# Fitting a nanobody to an HTH cro/C1-type domain-containing protein

This site on an HTH cro/C1-type domain-containing protein posed a mixed chemical problem. Nonpolar helical side chains lay beside polar side chains and exposed backbone, so a binder had to cover a greasy surface while leaving its neighbors with hydrogen-bond partners.

Target sequence: MKNKVRELRQAANMTQQQLAELVYVSSRTIISLEKGQYNPSLLLAYRIACVFGTTVENLYCLAENKALEDQQYEDLQ

Starting nanobody: QWQLVESGGGLVQAGGSLRLSCTASGFIFSLFYLGWYRQTAGNEREWVAMITSEGRIALADSVKGRFTISRDNAKNTVYLQMNSLKPEDTAVYYCAASQYSGERRRHWGQGTPVTVSS

Structure prediction before any mutation:
């Protein structure tokens, strides 16, 4: 799932380990979600949004991700 | 009215210590994530430390082992204890408060200058 976690973390000059410490996960979890290989729980996404002072909708580009998923449903037709 | 006021900056010799304070008003302090940032001339603000509303802490690698962040919710105050100061720590230090917000409002203090002489 496309997201802005890496961009916002790097803009804050914060390591993956430092972000992980703030939001109760391992750095491996942060690495995986930044690569789009892991979809966080709602609470994890919310905690990350609190760190950066934003919303889950903005952090996770929900409009764009929904559009990509909708296209997948169209391909099944 | 949102307000953040930093204090405790000044001139100190290398190897010395300073304690910065930031007192907040106009909001429910205990719900906010608090952080310290610093800025040198010609550069962007650099994150230094953060403490969550639950008390979890992260520090930038450049200050880990030398700086400590804490909060006192009863006094609406966040602290940055700076030990073993180096000339490279010379900057204007800013307090910041953030929460989940669609308006993307991170609240900043006016800054307190810190100078570390060699």
């Amino acid at each position: 799932m496309k997201n802005k976690v890496r961009e916002l973390r790097q803009a804050a000059n914060m390591t993956q380990q430092q972000l992980a410490e703030l939001v109760y996960v391992s750095s491996r979890t942060i690495i995986s979600l930044e690569k789009g290989q892991y979809n966080p729980s709602l609470l994890l996404a919310y905690r990350i949004a609190c760190v950066f002072g934003t919303t889950v909708e903005n952090l996770y580009c929900l409009a764009e991700n929904k559009a990509l998923e909708d296209q997948q449903y169209e391909d099944l037709q | 009215q949102w307000q953040l006021v930093e204090s405790g900056g000044g001139l100190v010799q290398a190897g010395g210590s300073l304690r910065l304070s930031c007192t907040a008003s106009g909001f429910i302090f205990s719900l906010f994530y608090l952080g310290w940032y610093r800025q040198t001339a010609g550069n962007e603000r650099e994150w230094v430390a953060m403490i969550t509303s639950e008390g979890r802490i992260a520090l930038a690698d450049s200050v880990k082992g030398r700086f400590t962040i804490s909060r006192d919710n009863a006094k609406n105050t966040v602290y940055l204890q700076m030990n073993s100061l180096k000339p490279e720590d010379t900057a204007v230090y800013y307090c910041a408060a953030s929460q989940y917000s669609g308006e993307r409002r991170r609240h900043w203090g006016q800054g307190t200058p810190v100078t570390v002489s060699s």

All structures and binding effects here were computed, not measured. Numbering is sequential along each chain and follows no antibody scheme.

At the start, binder Y33 in CDR1 rested on target C50 and V51, while M50, T52, R56 and A58 in CDR2 gathered around target L22. Binder W47, L59 and D61 engaged target Q18, and CDR3 met the target between Y46 and V56. Each step tested a change against the working design, the best variant up to that point.

## Step 1: S101V

Once S101V was in the sequence, predicted affinity was lower. Binder S101 in CDR3 had shared a backbone-to-backbone hydrogen bond with target T54, whereas the variant could not be placed reliably. Valine retains those backbone groups, so its branched side chain may instead have disturbed the loop. Serine stayed.

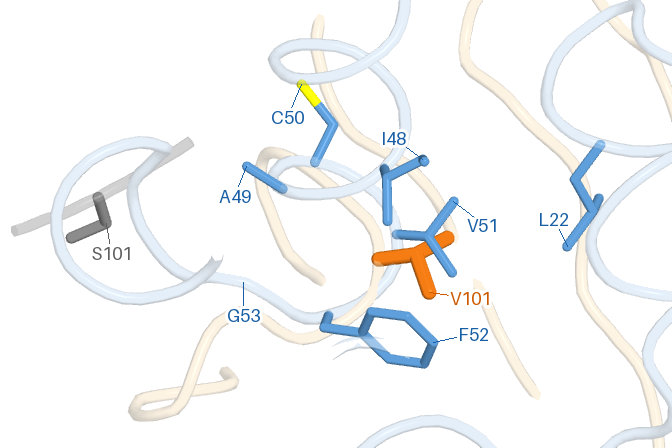
S101V overlaid on the earlier pose near target L22 and I48 to G53, with the old side chain gray, the new one orange and target residues blue. The close-ups each come from a single predicted structure, whose polar contacts are dashed; the text follows the consensus of the predictions, so the two can differ.

## Step 2: S98N

With S98N installed, the nanobody was predicted to be a superior binder. Binder S98 had hydrogen-bonded to the backbone of target C50. Asparagine reached the backbones of both C50 and V51 and lay against G53. Its longer amide probably suited this helix end, outweighing the loss of the bond between binder S101 and target T54. S98N entered the working design.

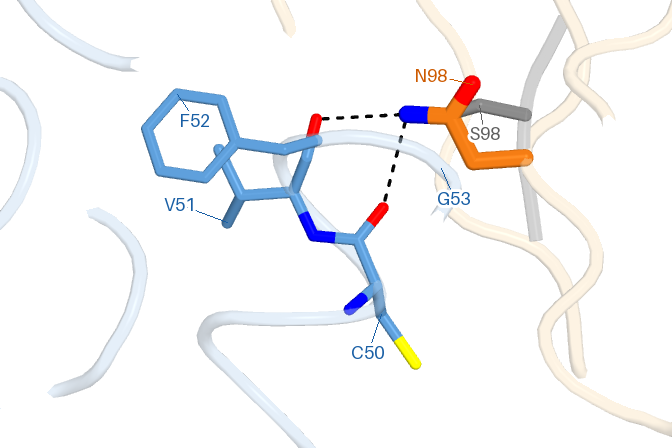
S98N beside target C50, V51, F52 and G53.

## Step 3: R56M

The binder was modified through R56M, and its modelled affinity fell sharply. Binder R56 had leaned on target L22 and Y24, but methionine gave no dependable binding geometry. Arginine's pairing of a nonpolar stem with a water-friendly tip may suit this patch. It was retained.

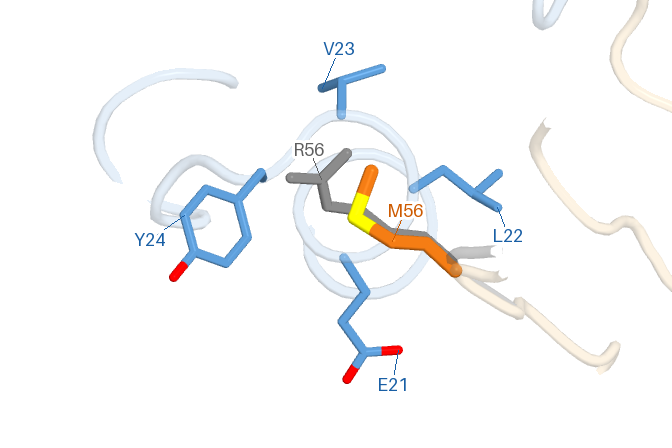
R56M overlaid on the earlier pose near target E21, L22, V23 and Y24.

## Step 4: T52I

After T52I, computed affinity was far lower. Binder T52 had touched target L22, and with isoleucine the docking became uncertain. A greasier neighbor can look attractive beside leucine, but the added bulk or missing hydroxyl may have unsettled CDR2. The change was dropped.

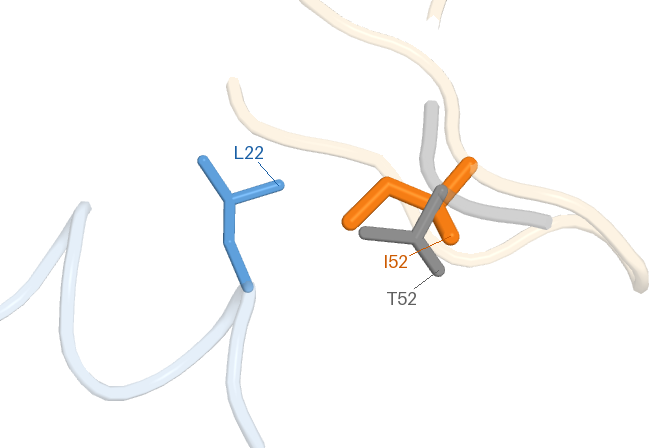
T52I beside target L22.

## Step 5: R104G

I'd call R104G about neutral for predicted binding. Binder R104 in CDR3 had rested against target T54 and T55, while glycine only grazed these and G53. Elsewhere, binder E54 gained a salt bridge to target R47, possibly offsetting the lost packing. The working design kept R104.

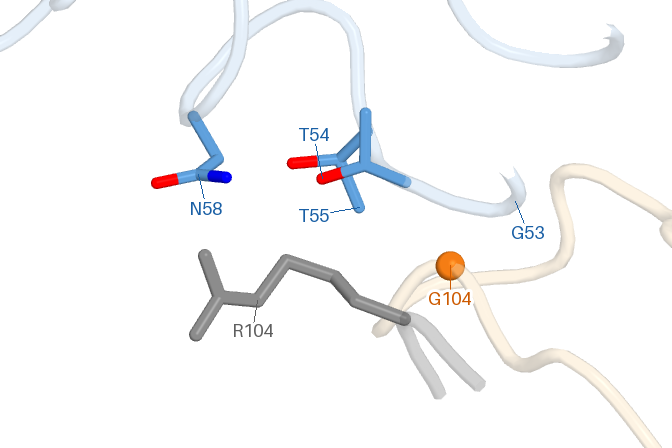
R104G near target G53, T54, T55 and N58.

## Step 6: Y33R

The prediction for Y33R was strongly affinity-reducing. Binder Y33 had covered target C50 and V51, and the arginine variant had no trustworthy placement. Trading an aromatic ring for a flexible, charged chain probably served these nonpolar residues poorly. Tyrosine remained.

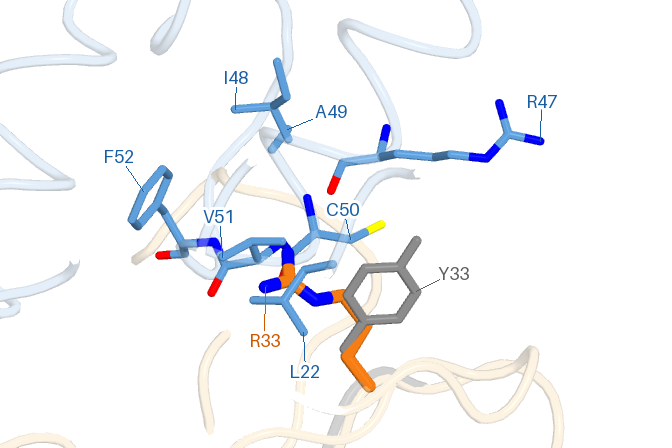
Y33R overlaid on the earlier pose near target L22 and R47 to F52.

## Step 7: R104F

Once R104F was in place, expected affinity was essentially unchanged. Where binder R104 had contacted target T54 and T55, phenylalanine met only T55, and the salt bridge from binder E54 to target R47 appeared again. The ring seemed to offer no net advantage on this polar loop and was not kept.

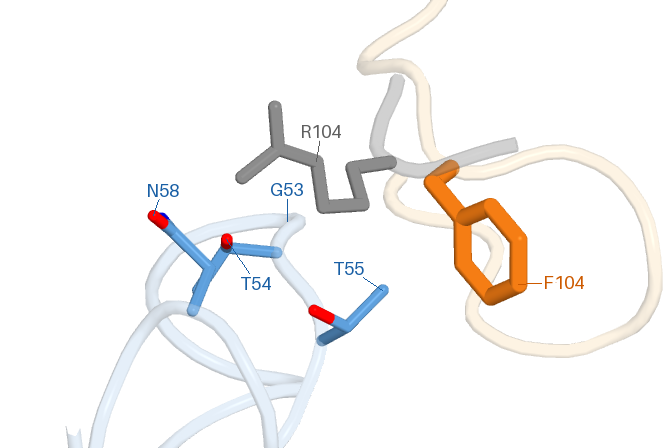
R104F near target G53, T54, T55 and N58.

## Step 8: R104L

With R104L installed, the nanobody was modelled as a roughly equivalent binder. Packing shifted from target T54 and T55 to G53 and T54, again with binder E54 bridging to target R47. Since such different side chains fared alike, binder position 104 probably contributed little. Arginine stayed.

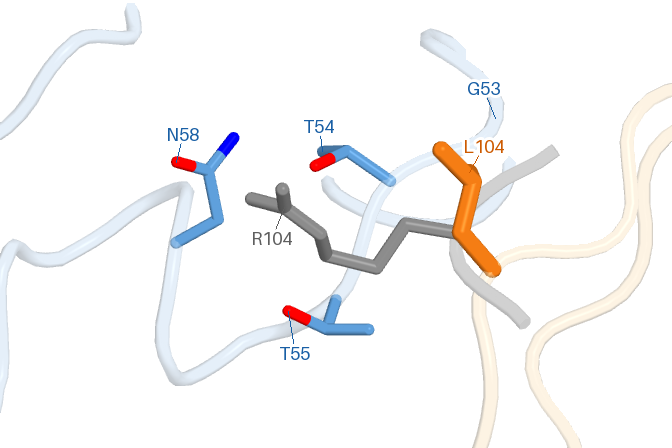
R104L near target G53, T54, T55 and N58.

## Step 9: F32L

F32L modified CDR1, and predicted affinity rose. Neither side chain at binder position 32 made lasting contact with the target, although binder Y100 gained packing against target C50. The benefit may have been indirect, with the smaller leucine letting nearby loops settle differently. F32L joined S98N in the working design.

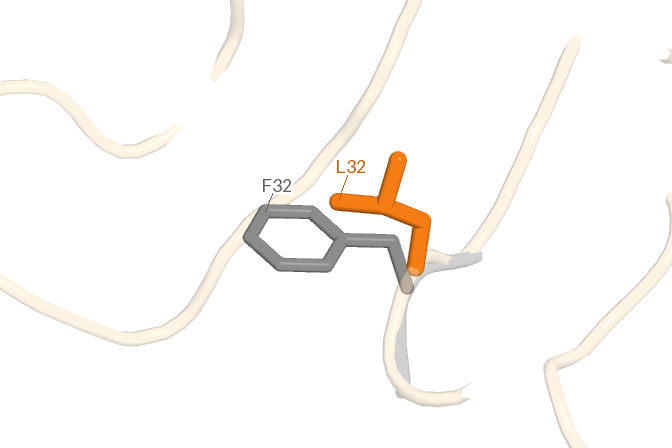
F32L, with no target residue close enough to be drawn.

## Step 10: Y33R

After Y33R, now alongside L32, computed affinity was again much lower. Tyrosine's packing on target C50 and V51 gave way to a complex with no well-defined arrangement. Shrinking the neighboring residue had apparently done nothing to accommodate arginine, so binder Y33 was kept.

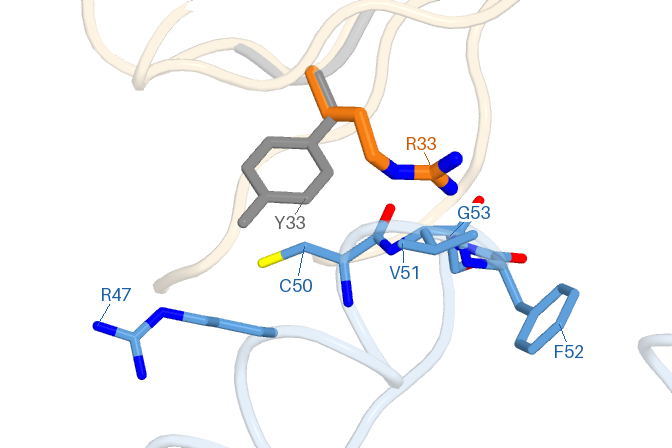
Y33R overlaid on the earlier pose near target R47 and C50 to G53.

## Step 11: Y100I

I'd call Y100I roughly neutral for modelled binding. Binder Y100 had spread across target Y46, A49, C50, T55 and V56 and hydrogen-bonded to the V56 backbone. Isoleucine touched only Y46 and C50, but its own backbone bonded to Y46, which may have compensated for the smaller footprint. The working design retained tyrosine.

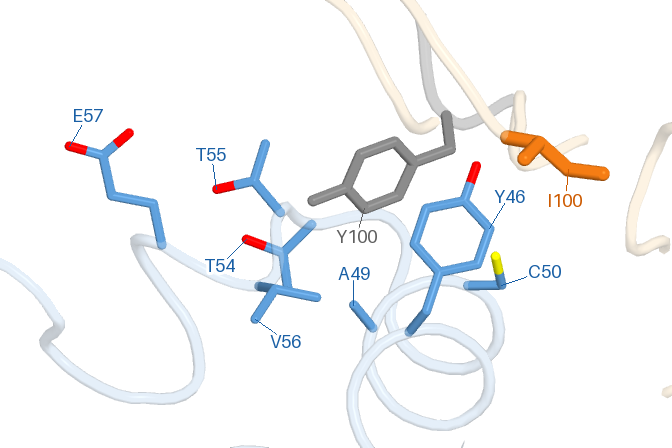
Y100I near target Y46, A49, C50 and T54 to E57.

## Step 12: N98Q

N98Q was computed to be strongly affinity-reducing. Like binder N98, glutamine bonded to the backbones of target C50 and V51 and lay against G53, so these contacts did not explain the drop. Binder R105 did lose its packing on target T55, hinting that the extra methylene displaced part of CDR3. Asparagine stayed.

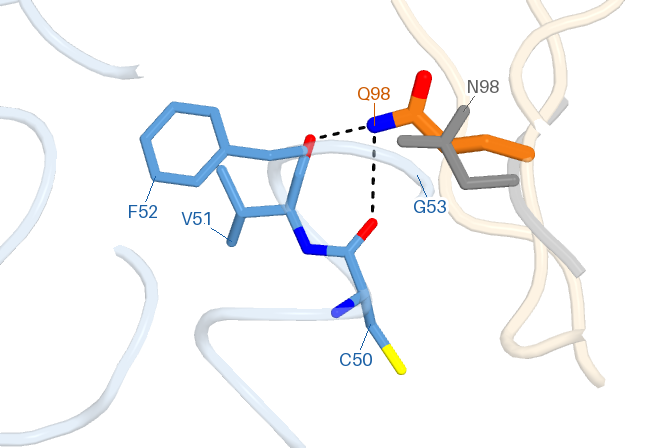
N98Q beside target C50, V51, F52 and G53.

## Step 13: Q99T

Once Q99T was in the sequence, predicted affinity was higher. Binder Q99 had made no persistent target contact, and threonine merely brushed target C50. Next door, binder Y100 lost its packing on target Y46 and C50 but bonded to Y46 through its own backbone. The branched threonine may have favored a better CDR3 shape. Q99T was carried forward with F32L and S98N.

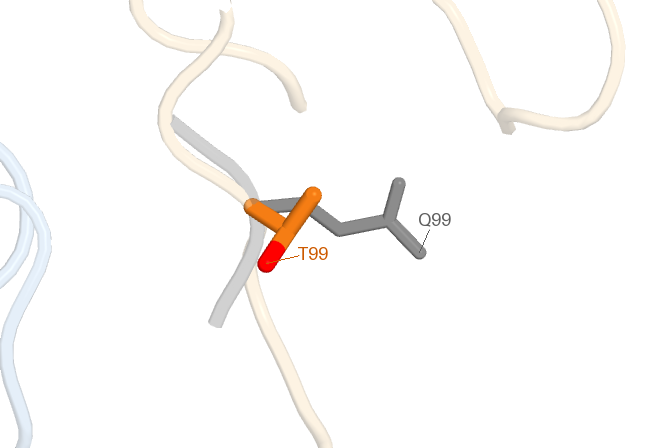
Q99T, with no target residue near enough to appear.

## Step 14: Y33D

With Y33D installed, the nanobody was predicted to be a far inferior binder. The ring that had covered target C50 and V51 was gone, and no reliable pose emerged. Both charges had now fared badly at binder position 33, suggesting a need for a broad, uncharged surface. The change was discarded.

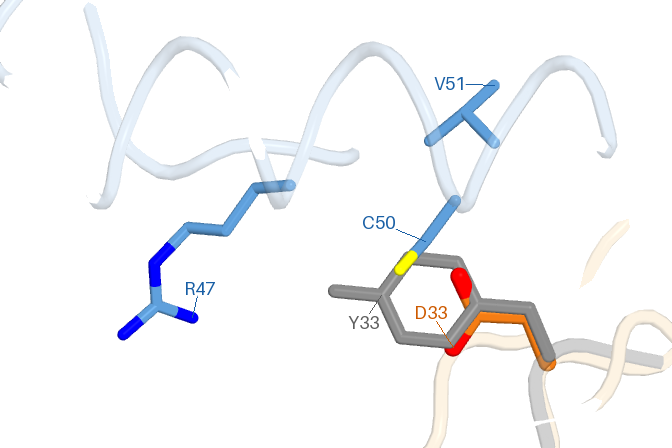
Y33D near target R47, C50 and V51.

## Step 15: N98T

The binder was modified through N98T, and its expected affinity fell. Threonine touched target C50 and G53 and kept the bond to the C50 backbone, but lacked asparagine's bond to V51. Serine had lacked it too, so both may be too short to span this spot. N98 remained.

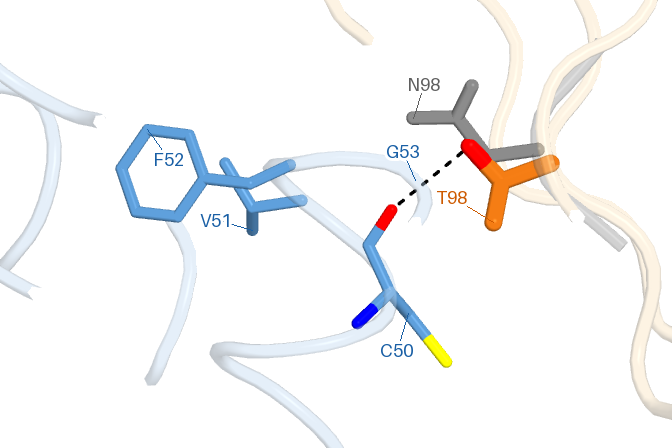
N98T beside target C50, V51, F52 and G53.

## Step 16: R106L

After R106L, modelled affinity was far lower. Binder R106 had hydrogen-bonded to the backbone of target F52, whereas leucine only skimmed G53. The shorter side chain cannot donate a hydrogen bond, which probably accounted for the loss. Arginine was kept.

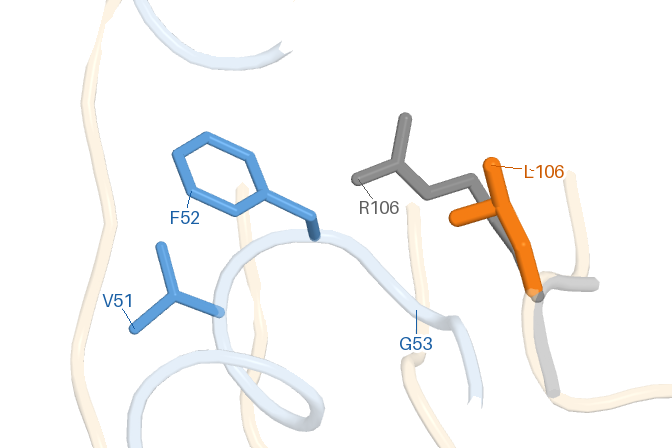
R106L near target V51, F52 and G53.

## The final design: F32L+S98N+Q99T

The best design in the series carried F32L+S98N+Q99T. It ranked far above the start in predicted binding, and its interface was modelled with confidence.

Final sequence: QWQLVESGGGLVQAGGSLRLSCTASGFIFSLLYLGWYRQTAGNEREWVAMITSEGRIALADSVKGRFTISRDNAKNTVYLQMNSLKPEDTAVYYCAANTYSGERRRHWGQGTPVTVSS

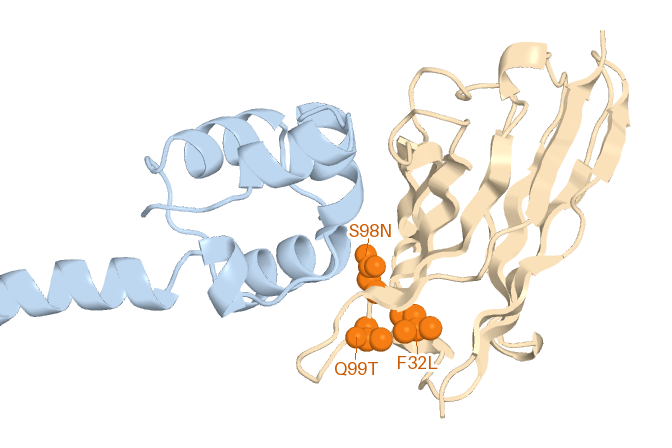
The whole final complex, with the target pale blue, the binder pale orange and the side chains changed by F32L+S98N+Q99T as orange spheres.

## What this target wants from a binder

The predictions favored covering the target's nonpolar side chains while hydrogen-bonding to its backbone from C50 to F52. The preferred cover was binder Y33 over target C50 and V51, with small, polar T52 and long R56 around target L22. The backbone was best served by an amide of asparagine's length at binder position 98 and a long donor, arginine, at 106. Binder W47, M50, A58, L59, D61 and R105 also lined the interface but were never varied.

Leucine at binder position 32 and threonine at 99 were favored despite little direct contact, perhaps through loop shape. Position 104 tolerated every replacement tried, and 100 accepted isoleucine. The predictions argued against charge at 33, isoleucine at 52, methionine at 56, valine at 101, leucine at 106, and a longer or shorter donor at 98.